# Fitting a nanobody to UPF0125 protein FU658_05815

How does a binder cover a largely nonpolar patch that also carries charges? This site on UPF0125 protein FU658_05815, from Xanthomonadales, spreads leucines, alanines and prolines over a helix, a strand and nearby loops. Among them sit an aspartate and an arginine, which are costly to strip of water without a polar partner.

The target, possibly one domain of the protein: MAEDACIHVEVVHALPGRSWRVRVALPVGACVADALAQADLAKQVPGLDIDPARLAVFGRLVKPRDELHDGDRVEILRPLLADPKQVRRERARRS

The starting nanobody: QVQLVESGGALVQPGGSLRLSCAASGFTSENSNIRWYRQAPGKEREWVAGMFTAIGYISYEDSVKGRFTISRDDARNTVYLQMNSLKPEDTAVYYCNVFNGNNYWGQGTQVTVSS

This is the structural model for those sequences.
Amino acid sequence: MAEDACIHVEVVHALPGRSWRVRVALPVGACVADALAQADLAKQVPGLDIDPARLAVFGRLVKPRDELHDGDRVEILRPLLADPKQVRRERARRS
Amino acid sequence: QVQLVESGGALVQPGGSLRLSCAASGFTSENSNIRWYRQAPGKEREWVAGMFTAIGYISYEDSVKGRFTISRDDARNTVYLQMNSLKPEDTAVYYCNVFNGNNYWGQGTQVTVSS
């Protein structure tokens, strides 16, 4: 029991007009990548492409190996290509 | 049932190479997060490498970057850690860890780098 202690986290992904949310239980010490694997949002979200540089917990960017704590909410942010017209035009002109 | 078995640990000279294996049974590691850890005598266990399969991401601890490579053979349900240019400070027991809803750990394999 004590060695099987769990944390409960939420994995969310939002697009304009639609969002997905999955609650998962993980072992204490689990990382962001473990939450993503457990939530398995790719089954629910057509064409989901998770960018390891576009993950956040409570608005702060995190790495896949960063540790999670009970009550954390992992956000799978839109890829920069989720608005490709703007990103491509800005890169071509100035960034 | 579910098992992870590490192998390939040995005594080698500095500059040598070893390949560690971690054979999984009772589940497929194809969509699992896979990690290698090591623990030197008197020290805390430290993370060495991770393959985060669901997001297609591989990462290494800084001191092993360029020397160690994690890989996977899906047909054999086996994960590898190729260790090149070994140094005495790489001496440790190496552990494989797989997350597939639960954490699974192997028993460890001893790597000793000594002249």
């Amino acid at each position: 029991m004590a060695e099987d202690a769990c944390i409960h986290v939420e994995v969310v992904h939002a697009l304009p007009g639609r969002s997905w949310r999955v609650r998962v239980a993980l072992p204490v010490g689990a990382c962001v990548a473990d939450a993503l694997a457990q939530a398995d949002l790719a089954k629910q979200v057509p064409g989901l492409d998770i960018d390891p540089a576009r993950l956040a917990v409570f608005g702060r960017l995190v790495k896949p190996r960063d540790e999670l704590h009970d009550g954390d909410r992992v956000e799978i942010l839109r890829p920069l290509l989720a608005d490709p017209k703007q990103v491509r035009r800005e890169r071509a002109r100035r960034s | 049932q579910v098992q992870l078995v590490e192998s390939g640990g040995a005594l080698v000279q500095p500059g040598g190479s070893l390949r560690l294996s971690c054979a999984a049974s009772g589940f497929t590691s194809e969509n699992s997060n896979i990690r290698w850890y090591r623990q030197a005598p008197g020290k805390e266990r430290e993370w060495v490498a991770g393959m985060f399969t669901a997001i297609g991401y591989i990462s290494y601890e800084d001191s092993v970057k360029g020397r160690f490579t994690i890989s996977r053979d899906d047909a054999r349900n086996t994960v590898y850690l190729q260790m090149n240019s070994l140094k005495p400070e790489d001496t440790a027991v190496y552990y494989c860890n797989v997350f597939n809803g639960n954490n699974y750990w192997g028993q460890g394999t001893q790597v000793t780098v000594s002249s």

All structures and binding effects here are computed, and none is measured in a laboratory. Numbering runs sequentially along each chain and follows no antibody scheme. Every swap is in the binder, and each mutant is built on and compared with the current lead, initially the starting nanobody.

## N33G/F52L/I55S/Y57F

Q: In CDR1, binder N33 rests on target A33 and hydrogen-bonds to its backbone and to target D34. In CDR2, F52 touches target A33 and R65, I55 meets target L36, I50 and P64, and Y57 covers target P52 and P64. What happens when all four shrink?

A: The predicted loss is large, and no reliable pose emerges. The swaps remove both hydrogen-bonding groups and nonpolar surface, so no single one can be blamed.

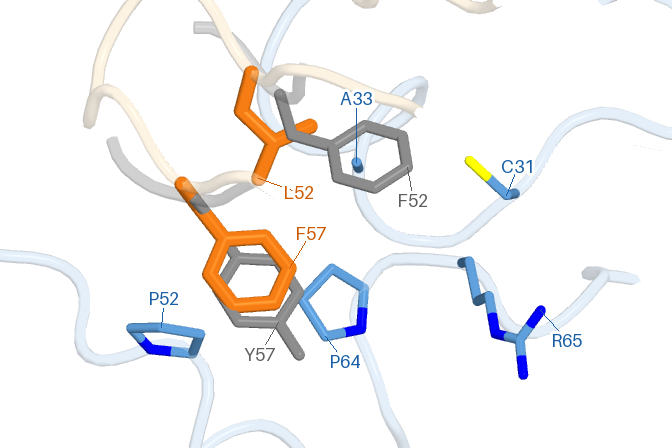
F52L and Y57F overlaid on the earlier pose near target A33, P52, P64 and R65, with old side chains gray, new ones orange and target residues blue. Each close-up shows one of several predicted models, with close polar atoms joined by dashes; only those that persist from model to model count as bonds in the text.

## A54W/I55Q/Y57G/N103S

Q: Binder A54 lies against target A37, I55 and Y57 make the contacts just described, and N103 in CDR3 touches target P27. How does this redistribution of bulk fare?

A: The modelled interface deteriorates, and the binder's placement is uncertain. Tryptophan may crowd the helix, or glutamine may suit isoleucine's nonpolar surroundings poorly, but the effects cannot be separated.

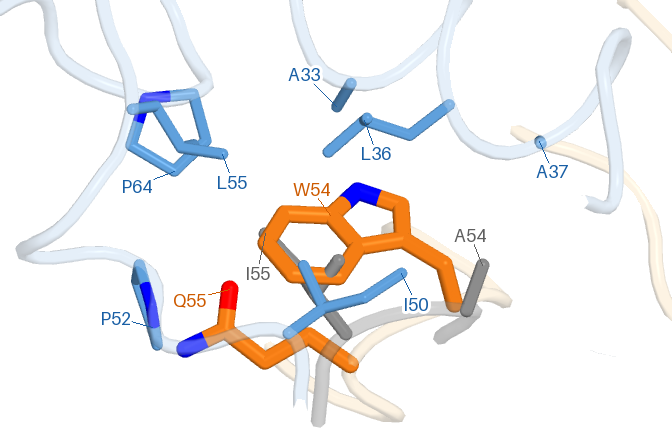
A54W and I55Q near target L36, A37, I50 and P64.

## Y57D

Q: The ring of binder Y57 spans target P52 and P64. What does a short, acidic side chain do there?

A: It brings a predicted gain, and Y57D enters the current lead. D57 touches only target P52, while binder F52 now reaches target P64. Removing the ring may let its neighbor settle closer.

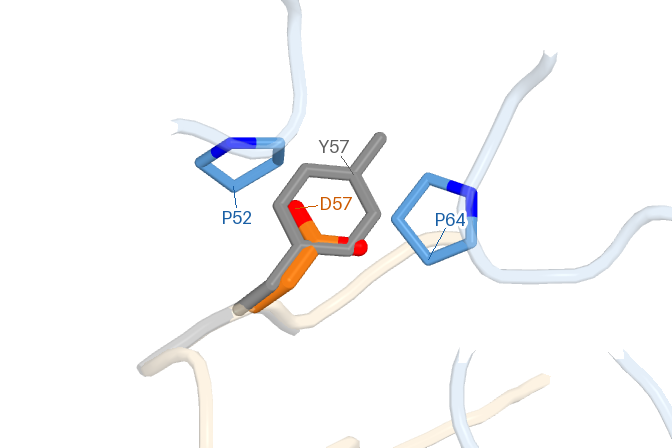
Y57D beside target P52 and P64.

## R35Y

Q: Binder R35, in CDR1, forms a salt bridge with target D34. Can an uncharged tyrosine stand in?

A: The prediction is essentially unchanged, and the current lead keeps arginine. Y35 hydrogen-bonds to target D34, suggesting that a positive charge is optional here.

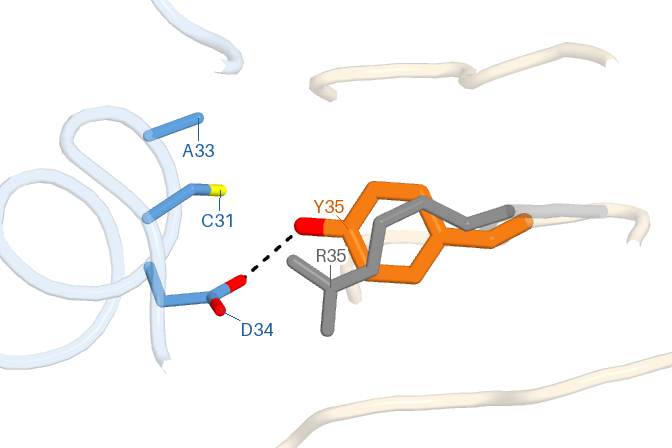
R35Y near target C31, A33 and D34.

## N33M

Q: Binder N33 hydrogen-bonds to target D34 and the backbone of target A33. How does a longer, nonpolar methionine compare?

A: A large predicted loss follows, with no dependable pose. Methionine cannot reproduce the amide's hydrogen bonds, and probably leaves polar groups on the target helix without a partner.

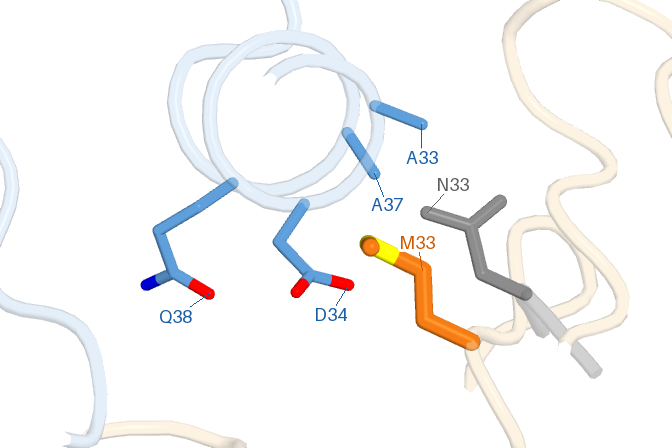
N33M near target A33, D34, A37 and Q38.

## N33D/D57T/G101E/N103A

Q: Besides N33 at the helix, this mutant changes binder D57, against target P52, and CDR3 residues G101 and N103, which graze target Q38 and P27 respectively. What is the combined effect?

A: The modelled interface deteriorates sharply, and the pose is unresolved. Aspartate keeps asparagine's shape but loses its hydrogen-bond donor and could repel target D34. The other swaps may also contribute.

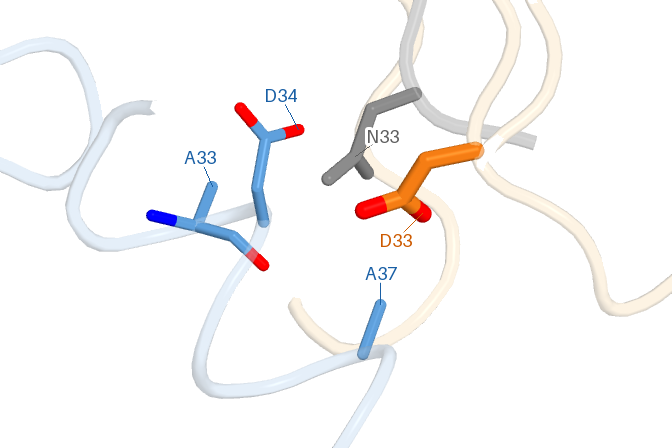
N33D near target A33, D34 and A37.

## D57F

Q: Binder D57 rests against target P52. What comes of placing phenylalanine there?

A: The result is a predicted loss, although F57 reaches both target P52 and P64, as tyrosine did. Both rings fare worse than aspartate, so aromatic bulk seems unhelpful here. Touching more of the target need not mean fitting it better.

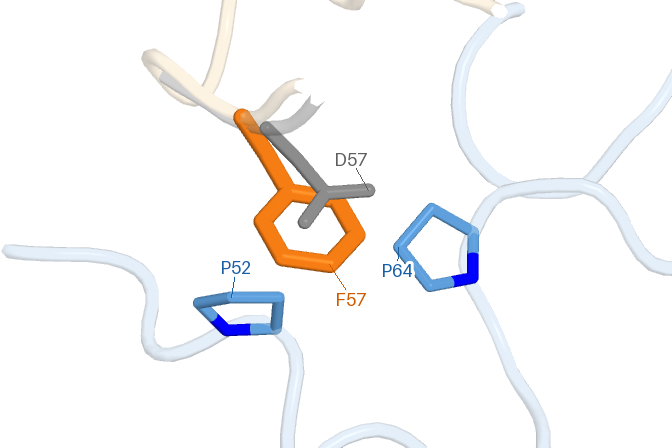
D57F beside target P52 and P64.

## R35S/I55V/F99L/G101R

Q: Binder R35 pairs with target D34, and I55 contacts target L36, I50 and P64. In CDR3, F99 lies on target L26, P27 and D34, while G101 skims target Q38. What if the first three shrink and the last grows?

A: The model gives a large loss and no trustworthy pose. Trimming two nonpolar contacts could loosen the fit, and arginine may be awkward in place of glycine, but neither idea is tested alone.

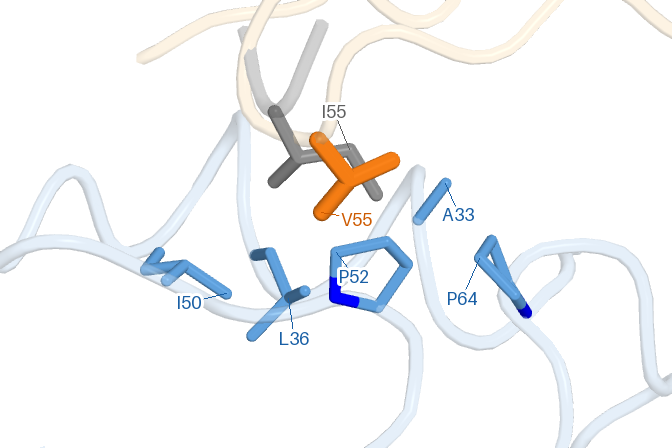
I55V near target L36, I50, P52 and P64.

## N103L

Q: In the current lead, binder N103 only brushes target P27. How does leucine, similar in size but nonpolar, perform?

A: The modelled interface improves greatly, and N103L is carried forward. L103 sits against target P27 and extends to G29. A proline ring and a glycine, which leaves its backbone exposed, plausibly offer a good seat for a hydrocarbon side chain.

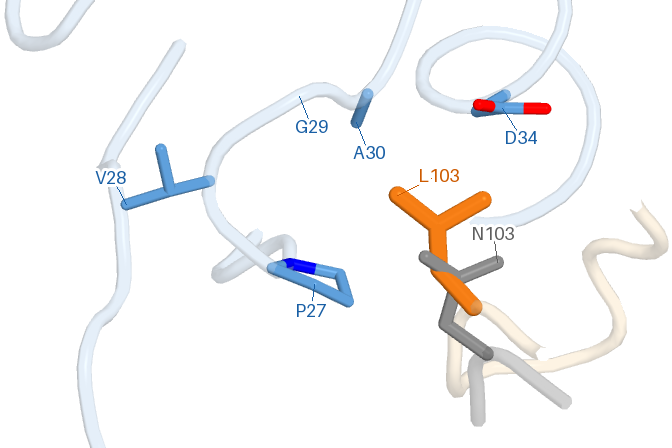
N103L near target P27, V28, G29 and A30.

## F99W

Q: Binder F99 now lies between strand and helix, touching target L26, P27, D34 and Q38. What does a larger ring system do?

A: It produces a predicted loss. W99 retains target L26, D34 and Q38 but gives up P27, which suggests that the indole cannot sit as the smaller phenyl ring does.

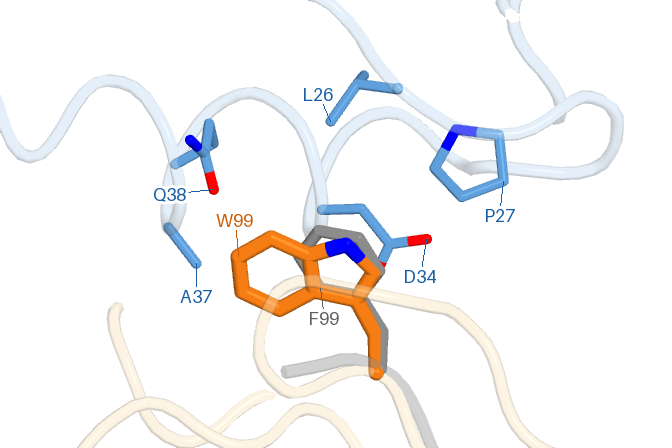
F99W near target L26, P27, D34 and Q38.

## R35K

Q: Lysine shares the charge with which binder R35 meets target D34. Does the shape of the positive group matter?

A: The prediction holds level, so arginine stays. K35 preserves the salt bridge and adds contact with target C31, to no evident benefit.

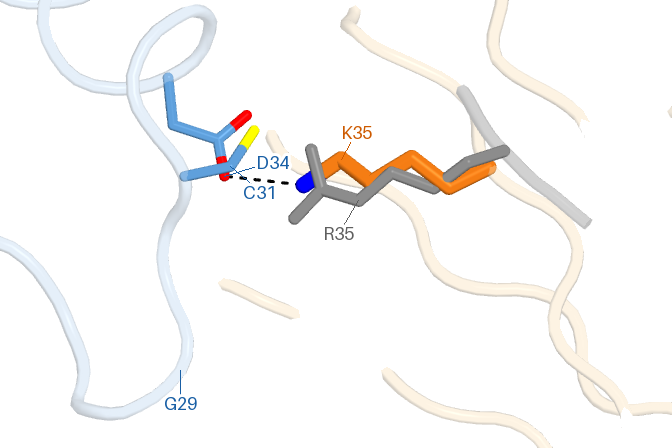
R35K near target G29, C31 and D34.

## R35P

Q: What if binder R35, the partner of target D34, becomes proline?

A: The predicted loss is severe, and the binder has no convincing placement. Since tyrosine is tolerated, the missing charge is an unlikely explanation. Proline lacks a backbone NH and restricts the chain, so it may distort the binder close to N33.

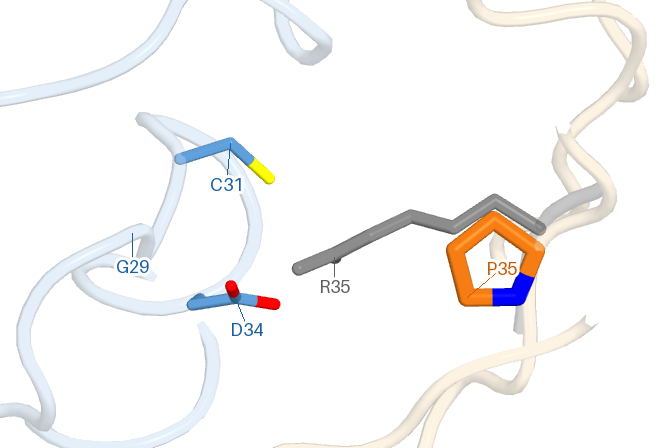
R35P overlaid on the earlier pose near target G29, C31 and D34.

## N33D/I34V/F52Y/L103N

Q: Binder N33 bonds to the target helix, while its neighbor I34 has no lasting target contact. F52 touches target A33, P64 and R65, and L103 covers target P27 and G29. How do these swaps fare together?

A: The modelled interface deteriorates badly, leaving the pose in doubt. Undoing the helpful leucine and putting an acid near target D34 are both plausible causes. The mutant says little about I34V or F52Y individually.

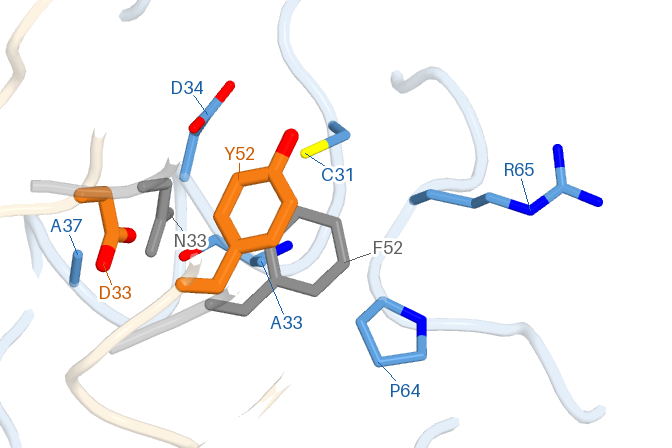
F52Y and N33D near target A33, D34, P64 and R65.

## L103V

Q: Binder L103 spans target P27 and G29. Valine is also nonpolar, but one carbon shorter. Is it equivalent?

A: No, the predicted loss is large. V103 still touches target P27 but falls short of G29. Asparagine also misses that glycine, so reach appears to matter along with nonpolar character.

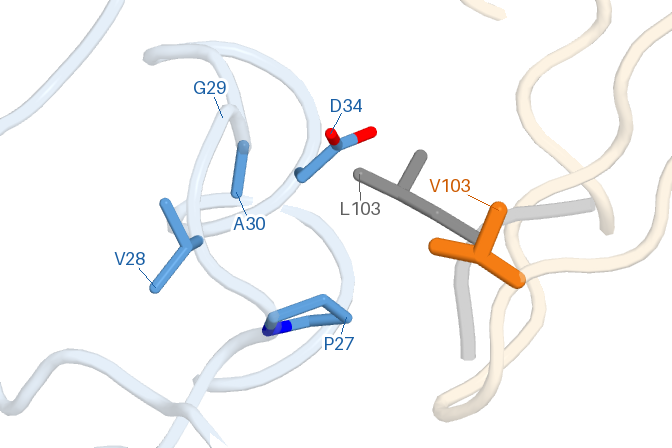
L103V near target P27, V28, G29 and A30.

## R35D/F99Y/G101D/L103P

Q: Binder R35 pairs with target D34, F99 meets target L26, P27, D34 and Q38, G101 grazes target P27 and Q38, and L103 lies on target P27 and G29. What follows from adding two acids, a hydroxyl and a proline?

A: A large predicted loss results, without a credible pose. Proline probably lacks leucine's reach and may bend CDR3, though any of the other swaps could share responsibility.

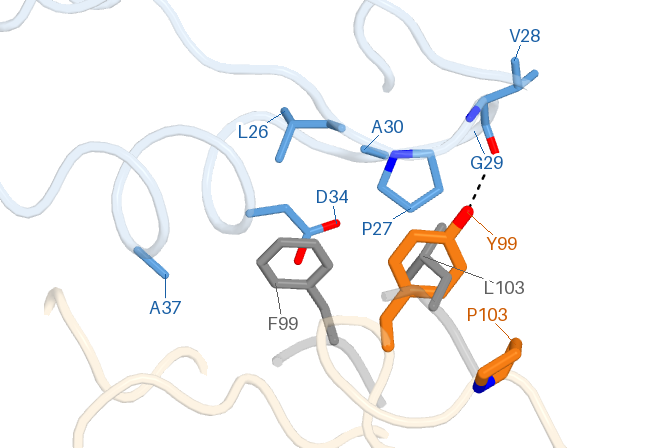
F99Y and L103P near target L26, P27, G29 and D34.

## S29L/F52Y/T53P/G56N

Q: Binder F52 touches target A33, P64 and R65, whereas S29 in CDR1 and T53 and G56 in CDR2 make no persistent target contact. What do changes mostly outside the interface do?

A: The modelled interface improves, and all four swaps join the current lead. Y52 keeps target A33 and P64 but leaves R65, and the other three still make no lasting contact. The contacts do not explain the gain. Proline might stiffen CDR2, but no swap can be credited alone.

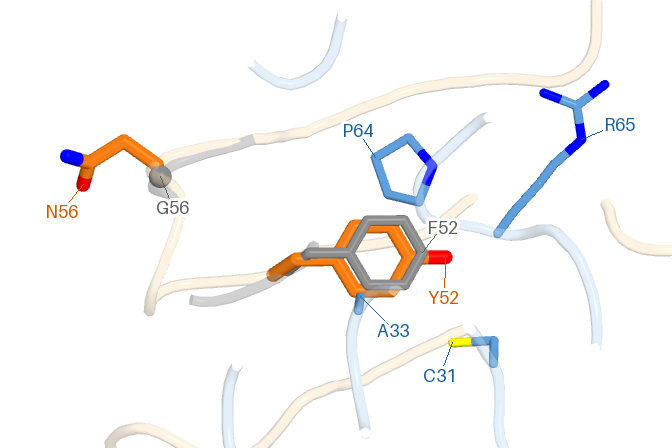
F52Y and G56N near target C31, A33, P64 and R65.

## R35E

Q: Binder R35 still forms its salt bridge with target D34. What does reversing its charge do?

A: The prediction hardly moves, and the current lead keeps arginine. E35 loses the bridge and only skims target C31 and R65. Together with tyrosine and lysine, this suggests that pairing position 35 with target D34 contributes little overall.

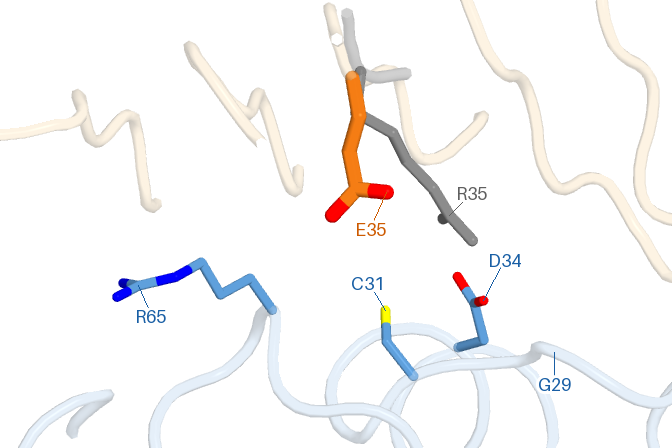
R35E near target C31, D34 and R65.

## The resulting design

The best design overall carries S29L/F52Y/T53P/G56N/Y57D/N103L. It shows a large predicted gain over the start, and its interface is modelled with confidence.

Its sequence: QVQLVESGGALVQPGGSLRLSCAASGFTLENSNIRWYRQAPGKEREWVAGMYPAINDISYEDSVKGRFTISRDDARNTVYLQMNSLKPEDTAVYYCNVFNGNLYWGQGTQVTVSS

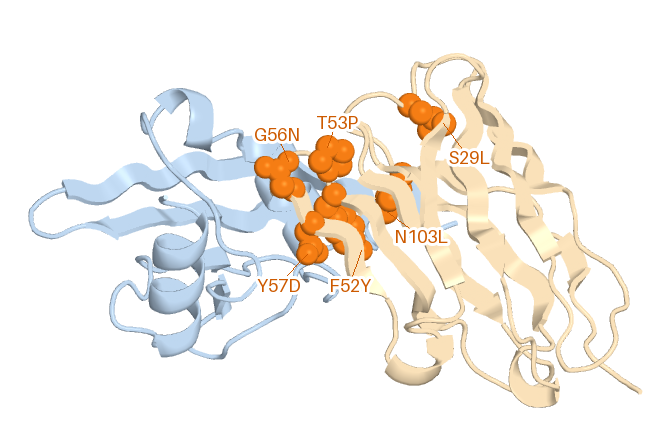
The whole final complex, with the target pale blue, the binder pale orange and side chains that differ from the start as orange spheres.

## What this target wants

The predictions favor a small polar anchor at the helix, flanked by well-fitted nonpolar side chains. The anchor is binder N33, whose amide bonds to target D34 and the backbone of target A33. Every mutant that replaces it fares far worse, though only methionine is tested alone.

Along the target strand and the loop after it, the predictions favor leucine at binder position 103, long enough to cover target P27 and G29, and phenylalanine at 99, against target L26, P27, D34 and Q38. Valine or asparagine at 103 and tryptophan at 99 are best avoided.

In CDR2, aspartate at 57 is preferred to an aromatic ring beside target P52. The final model also places binder Y52 on target A33 and P64, A54 on target A37, and I55 on target L36, I50, P52 and P64, with framework W47 against target R65. No single swap tests these four, so keeping them is a cautious choice.

Binder position 35 is permissive despite its salt bridge. Arginine, lysine, tyrosine and glutamate give similar predictions, and proline is the residue to avoid.